# Nanobody design against a ureidoglycine aminohydrolase cupin protein

The target is an (S)-ureidoglycine aminohydrolase cupin domain-containing protein from Pseudomonadota, and the sequence may be a single domain of it. The binder is a 125-residue nanobody.

Target sequence: MTSSAPHLHQASSRTDLVDWGAQPDALEGTSHSTGRLVHKGPNNQPESGLWVCTPGRWRLAIPRDELCHFVAGRATYRSDVGEVIEVSAATVVMFPAGWAGECTVHETIRNIYMLA

Starting nanobody: QVQLVETGGGLVQAGGSLRLSCAASGRSLSLFAMAWFRQAPGTEREFVALIRILGSTYYADSVKGRFVISRDNDKNMAYLQMNSLKSEDTAIYYCGAQEHSYGFLGPNYDDYDYWGQGTQVTVSS

A model of the two together, with the target as the first chain:
Amino acid sequence: MTSSAPHLHQASSRTDLVDWGAQPDALEGTSHSTGRLVHKGPNNQPESGLWVCTPGRWRLAIPRDELCHFVAGRATYRSDVGEVIEVSAATVVMFPAGWAGECTVHETIRNIYMLA
Amino acid sequence: QVQLVETGGGLVQAGGSLRLSCAASGRSLSLFAMAWFRQAPGTEREFVALIRILGSTYYADSVKGRFVISRDNDKNMAYLQMNSLKSEDTAIYYCGAQEHSYGFLGPNYDDYDYWGQGTQVTVSS
Repeated sequence: MTSSAPHLHQASSRTDLVDWGAQPDALEGTSHSTGRLVHKGPNNQPESGLWVCTPGRWRLAIPRDELCHFVAGRATYRSDVGEVIEVSAATVVMFPAGWAGECTVHETIRNIYMLA
Repeated sequence: QVQLVETGGGLVQAGGSLRLSCAASGRSLSLFAMAWFRQAPGTEREFVALIRILGSTYYADSVKGRFVISRDNDKNMAYLQMNSLKSEDTAIYYCGAQEHSYGFLGPNYDDYDYWGQGTQVTVSS
């Protein structure tokens, strides 16, 4: 059985992204997402890719462990229990399964992520 | 993984109501967006309704105002309340579940990872 190693060049800068639509559960404004998958395993486990999201504020619930490497932009993640995470370029966040709250995007963010 | 079983189908007169249930086992439904699709003979599976993890919903135009999707995470159930039924609602109804994803959840059946076996709804005129 031959394995491949899916990969994506120029992840910090490429612009040929797929329209992933408006973020649901908006609280203020309308954030719009684009992205490109690197890998999608069986039953979407894992999912890895590049995600770009424009300013806005929305609610989120993270049901699976998620590693995020932010390479551009600025955003604030605020959990339902009061945790505040300010993200910018070179920020890494490991969201554990069950994290819930809201995200406010201040400047378009670019995130290289994996859903475990 | 998660196993899904639909119940509640049957024969009903036009104008009547039915409630479909989707029971999940193996994993909590709180981890998934849930949807109902339907398939009439000789057609492709057609999107009916979805409910996201946080409870927002989206409906096909053909059922908007008549059907209500809901979920009960404590009972590990999703539901489709179908009111004002029409003969064109006759189909096999399937519930589906999608693993969390960054991509926008929409009406494409290819984006759903788990499916039930279906339950028949027949609307007589």

The target's site combines strand residues, including W20, L37, E47, W51, E66, Y113 and L115, with loops around P24–D25, N43–Q45 and L60–R64. Numbering runs sequentially along each chain and follows no antibody scheme.

All structures and binding changes here come from a model's assessment of each variant's interface, not from measurement. Each design adds substitutions to the parent, the best nanobody so far, and is compared with it.

## Design 1

The substitutions are H to M at position 100 and Y to L at position 114, both in CDR3. H100 rests against target P63 and L115, with backbone hydrogen bonds to N44 and R64. Binder Y114 touches target N43.

The pair is predicted to be severely damaging, and no reliable complex emerges. Both positions lose a flat ring that may help seat the loop, but either could be responsible.

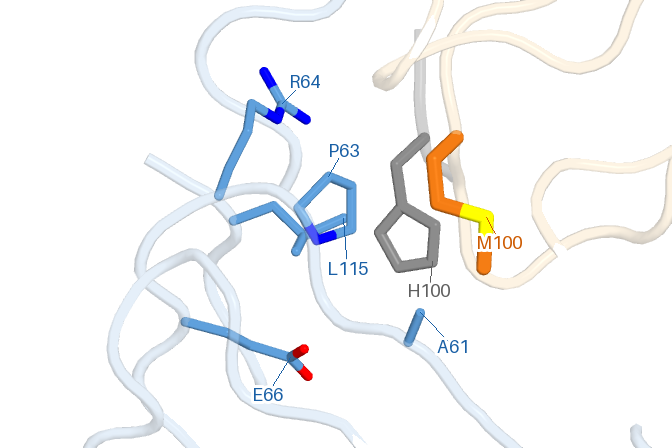
H to M at position 100 near target P63, R64 and L115, with the old side chain gray, the new one orange and target residues blue. Here and below, any dashes link polar atoms that lie close in one sampled model; only those that persist from model to model count as bonds in the text.

## Design 2

This design changes I to L at position 53 in CDR2, and Y to R at position 102 and D to E at position 113 in CDR3. I53 touches target P63, and binder D113 touches target N43. Y102 lies among target W20, W51, E66, Y113 and L115, hydrogen bonding to E66, N111 and, through the backbone, E47.

The set is predicted to be tolerated, with no real gain, so the parent stays. L53 still meets P63. R102 packs less widely but forms a salt bridge with target E66, as binder E113 does with target K40. Charge pairing may offset the lost packing.

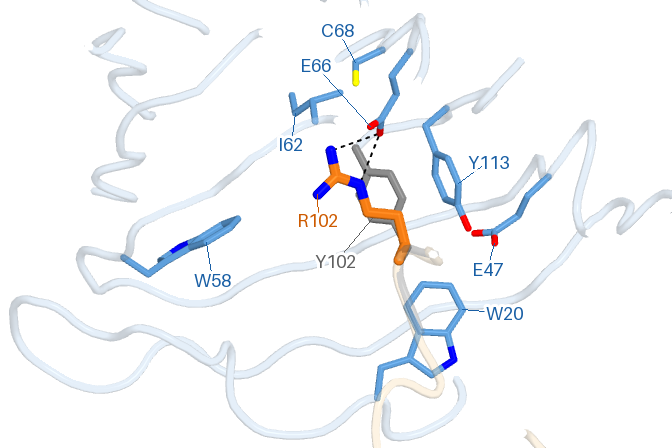
Y to R at position 102, with target W20, E47, E66 and Y113.

## Design 3

The changes are I to P at position 53, Y to P at position 102 and F to Y at position 104. The old residues contact target P63, the pocket around E66, and W20, respectively.

Severe damage is predicted, and the model cannot place the nanobody with confidence. Proline restricts the backbone and lacks an amide hydrogen, so it could distort either loop. At 102 it is also too short to fill the pocket.

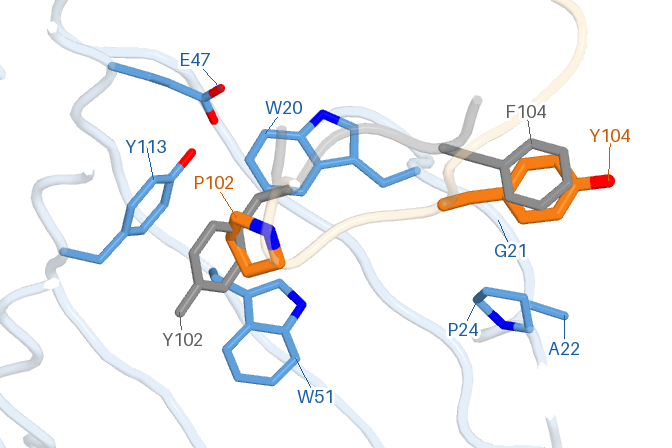
Y to P at position 102 and F to Y at position 104, near target W20, P24, E47 and W51.

## Design 4

Here the substitutions are L to G at position 54 and Y to F at position 114. L54, in CDR2, nestles against target D25, R59, L60 and A61, while Y114 lies against target N43.

This combination is predicted to be highly damaging and leaves the binding mode uncertain. Glycine removes all side-chain packing at 54, a plausible cause, though the missing hydroxyl at 114 may contribute.

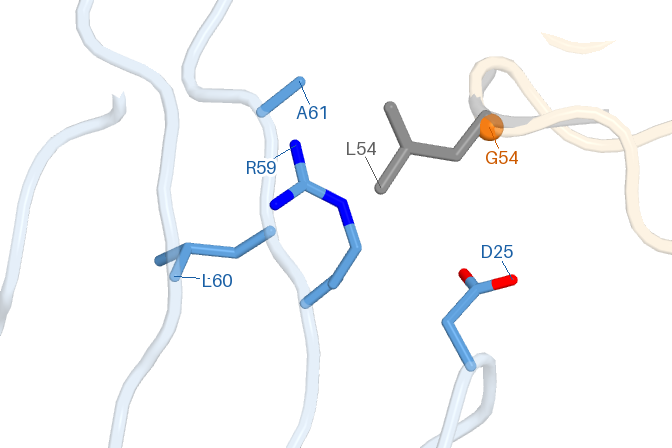
L to G at position 54, laid onto the earlier design's pose, with target D25, R59, L60 and A61.

## Design 5

This design pairs I to L at position 53, beside target P63, with Y to V at position 102, where tyrosine reaches target E66.

The result is predicted to be severely damaging, with no dependable docking. Because L53 also appears in the tolerated design 2, suspicion falls on valine, which is short and offers E66 no polar partner.

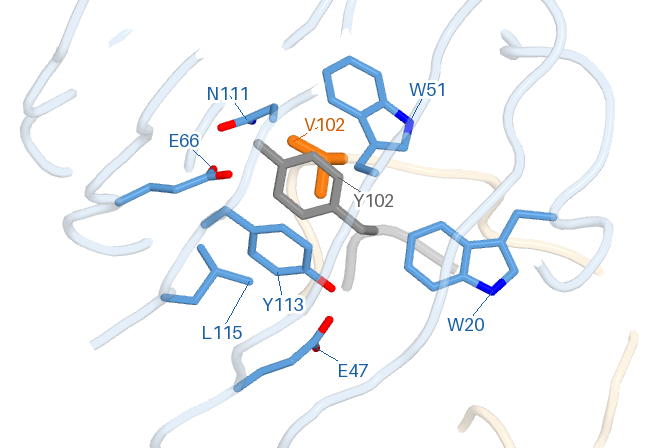
Y to V at position 102, with target W20, W51, E66 and Y113.

## Design 6

The substitutions are R to K at position 27 in CDR1 and L to E at position 54. R27 only grazes target Q45, whereas L54 fits between target D25 and R59–A61.

Together they are predicted to be highly damaging, and no convincing complex forms. The first change is conservative and peripheral. The second seems likelier to matter, since it puts an acid in a packed position near target D25.

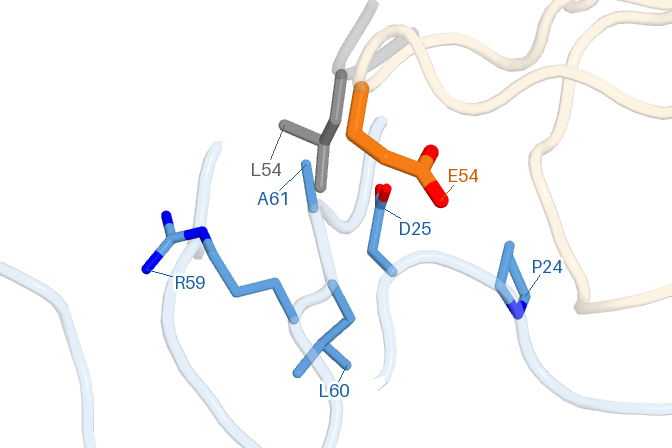
L to E at position 54, with target D25, R59, L60 and A61.

## Design 7

CDR3 receives S to R at position 101, G to T at position 103 and F to K at position 104. S101 hydrogen bonds to target E47, G103 skims W20 and E47, and F104 leans on W20.

These are predicted to be tolerated without improving on the parent, which remains. R101 forms a salt bridge with target E66 and lies along I62, P63 and L115, and T103 meets W20. However, K104 finds no lasting partner, and binder H100 loses its backbone hydrogen bonds. Gains and losses appear to cancel.

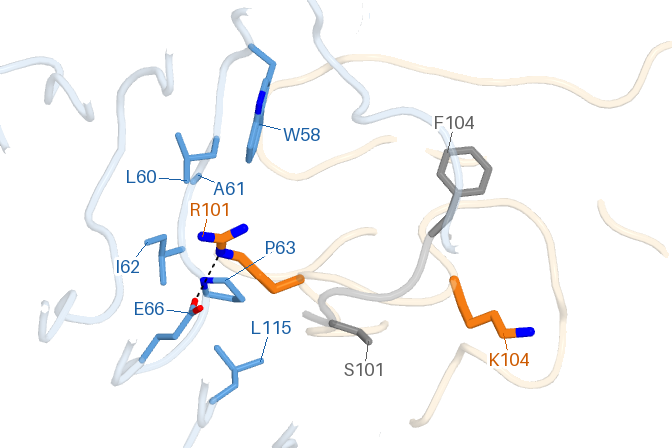
S to R at position 101 and F to K at position 104, with target I62, P63, E66 and L115.

## Design 8

The changes are R to T at position 52 in CDR2 and G to I at position 103. R52 rests on target P24, and G103 has only faint contact with target W20 and E47.

The pair is predicted to be advantageous and becomes the parent. T52 hydrogen bonds to target D25, I103 packs against target W20 and L37, and binder L105 now reaches W20. Covering this hydrophobic patch and giving D25 another donor could both help, and their effects cannot be separated.

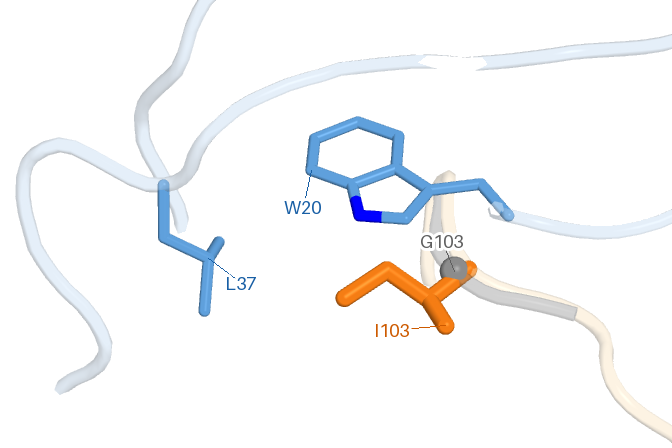
G to I at position 103, with target W20 and L37.

## Design 9

This design makes R to Y at position 27 and Y to R at position 58 in CDR2. R27 brushes target Q45, and Y58 brushes target P24 and D25.

The changes are predicted to be damaging, so neither is kept. The new residues make no stable target contact, and binder L105 leaves W20, although binder E99 regains a hydrogen bond to Q45. Such small shifts do not clearly explain the decline.

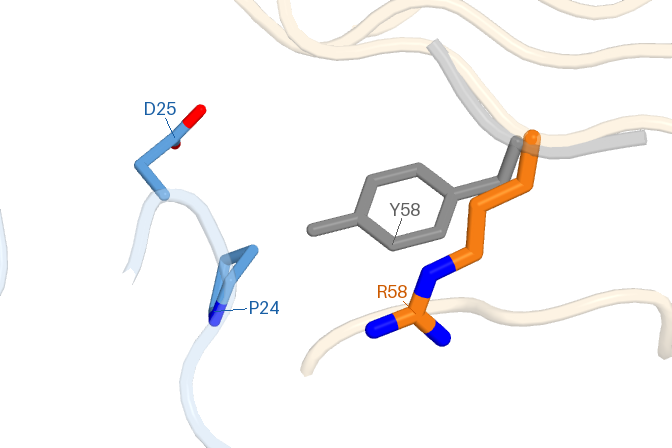
Y to R at position 58, near target P24 and D25.

## Design 10

The substitutions are Y to L at position 102 and I to K at position 103. Y102 fills the pocket around target E66, and I103 covers target W20 and L37.

A large, damaging effect is predicted. L102 touches only target I62 and E66, giving up the aromatic wall and the hydrogen bonds. K103 retains W20 but loses L37. Leucine probably leaves E66 without a polar partner, while lysine's charge may suit the hydrophobic patch poorly.

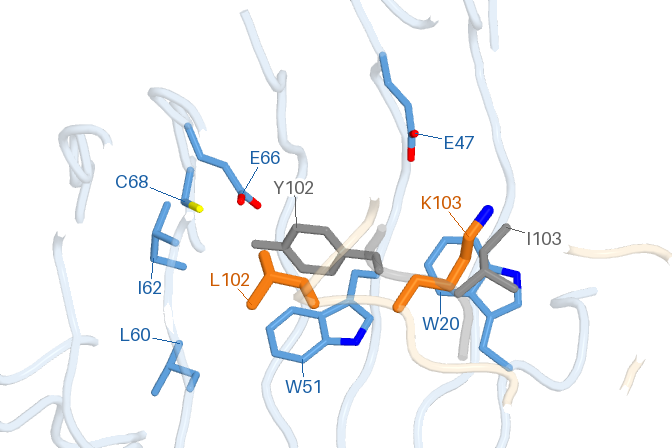
Y to L at position 102 and I to K at position 103, with target W20, W51, I62 and E66.

## Design 11

CDR3 receives H to Y at position 100, Y to K at position 102 and L to N at position 105. H100 sits on target P63 and L115, Y102 hydrogen bonds to target E66, and L105 touches target W20.

This set is predicted to be advantageous, and all of it carries into the new parent. Y100 keeps the backbone hydrogen bonds and extends its packing to target I62 and R64. K102 preserves tyrosine's packing and the bond to E47 while forming a salt bridge with E66. N105 has no persistent contact. The larger ring and the charge pair are both plausible contributors.

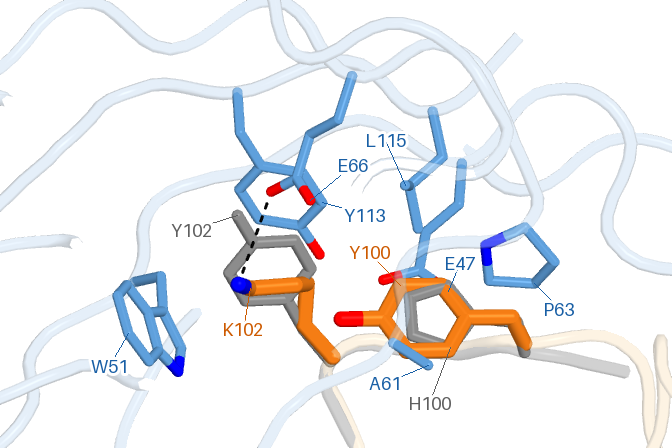
Y to K at position 102 and H to Y at position 100, with target W51, P63, E66 and L115.

## Design 12

The changes are E to R at position 99 and D to S at position 113, both in CDR3. E99 hydrogen bonds to target Q45, and binder D113 contacts target N43.

Both together are predicted to be tolerated but bring no gain, leaving the parent in place. R99 keeps the Q45 bond and packs against target R64 despite their like charges. S113 scarcely reaches N43, and binder Y100 loses its backbone bond to N44. This polar edge seems accommodating.

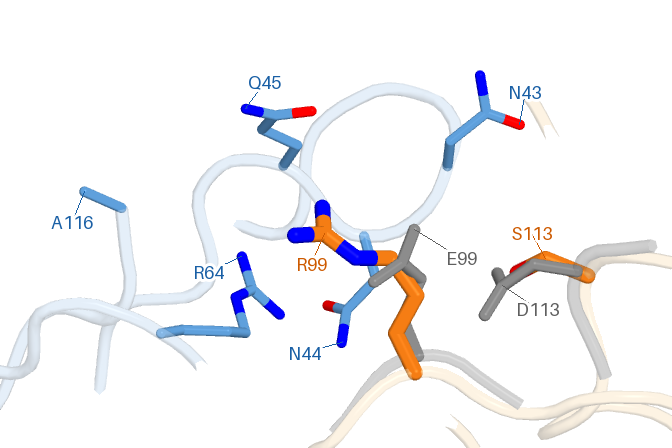
E to R at position 99 and D to S at position 113, with target N43, Q45 and R64.

## Design 13

This design combines L to I at position 31 in CDR1, L to D at position 54 and E to Q at position 99. L31 lightly touches target P63, L54 packs against D25 and R59–A61, and E99 bonds to Q45.

The combination is predicted to be severely damaging. I31 packs against P63 and Q99 bonds to the backbone of target N43, but binder Y100 loses its N44 bond. D54 loses leucine's packing and brings a negative charge close to target D25. Lost packing, worsened here by repulsion, would fit designs 4 and 6 too.

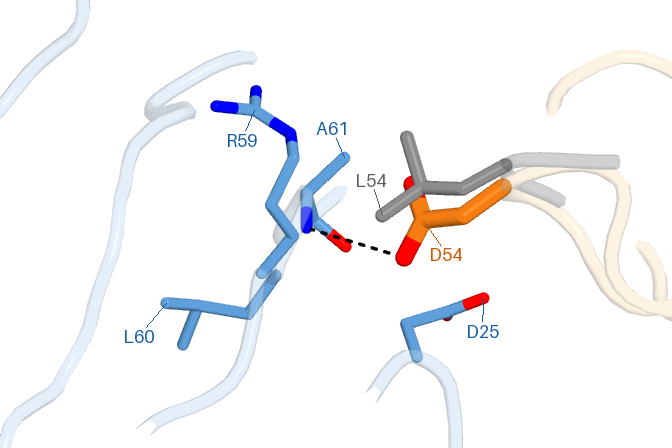
L to D at position 54, with target D25, R59, L60 and A61.

## Design 14

The substitutions are M to I at position 34 in CDR1 and F to L at position 104. M34 has no regular target contact. In this parent, F104 rests on target P24 and forms a backbone-to-backbone hydrogen bond with W20.

The prediction is that these are damaging, and the parent is retained. L104 keeps both interactions and adds target Q23, I34 stays off the interface, and binder T52 loses its bond to D25. That loss may matter, but the contacts offer no firm explanation.

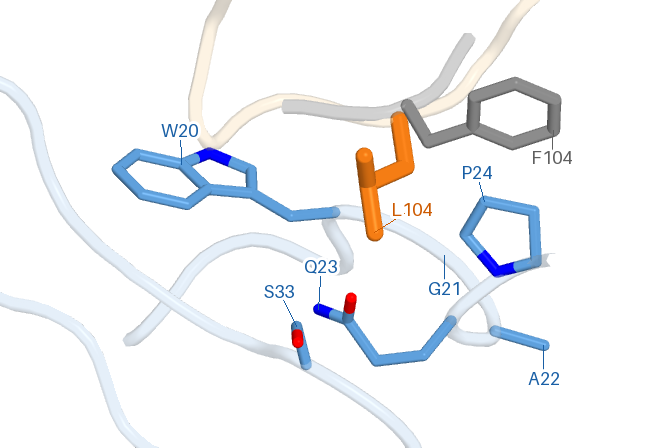
F to L at position 104, with target W20, Q23 and P24.

## Design 15

The changes are Y to L at position 58, Y to F at position 100 and Y to D at position 114. These tyrosines contact target P24, the I62–R64 loop with L115, and N43, respectively.

Replacing them is predicted to be damaging. L58 and D114 lose touch with the target. F100 keeps most of its packing but loses its contacts with target R64, which gains a salt bridge to binder E99. Reduced contact across these positions probably outweighs that gain.

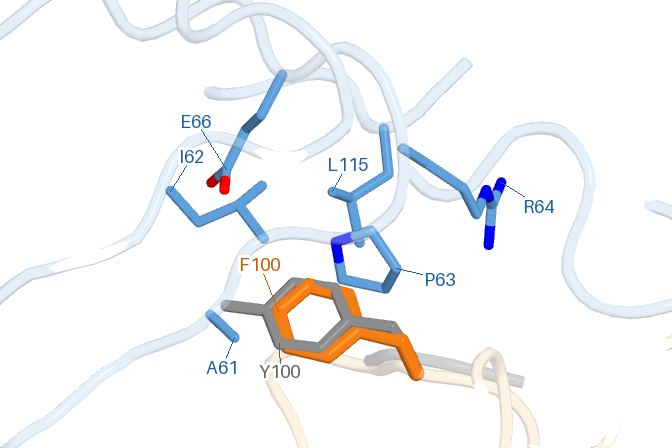
Y to F at position 100, with target I62, P63, R64 and L115.

## What the target wants from a binder

The best nanobody is design 11, predicted to bind far better than the start. It carries T52 and I103 from design 8, plus Y100, K102 and N105.

Final nanobody: QVQLVETGGGLVQAGGSLRLSCAASGRSLSLFAMAWFRQAPGTEREFVALITILGSTYYADSVKGRFVISRDNDKNMAYLQMNSLKSEDTAIYYCGAQEYSKIFNGPNYDDYDYWGQGTQVTVSS

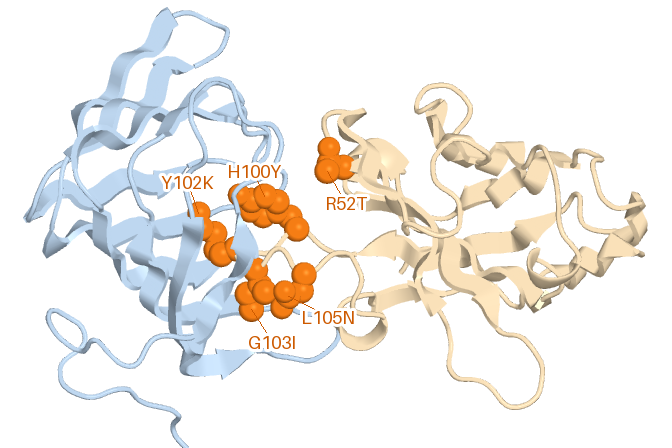
The final complex, with the target pale blue, the binder pale orange and side chains that differ from the start as orange spheres.

Since substitutions always come in groups, preferences at single positions are inferences. In CDR3, the predictions favor a long side chain at 102 whose polar or positive tip reaches target E66. Lysine, tyrosine and arginine fit, whereas proline, valine and leucine appear only in severely damaging designs. They also favor tyrosine at 100 against target I62–R64 and L115, and isoleucine at 103 over target W20 and L37.

In CDR2, the predictions favor hydrophobic leucine at 54, with small hydrogen-bond donors, T52 and S56, facing target D25. Glycine and acids at 54 are best avoided. Binder positions 99 and 113 seem to accept varied polar residues, while the tyrosines at 58 and 114 are worth keeping, since every design that replaces either is predicted to bind less well.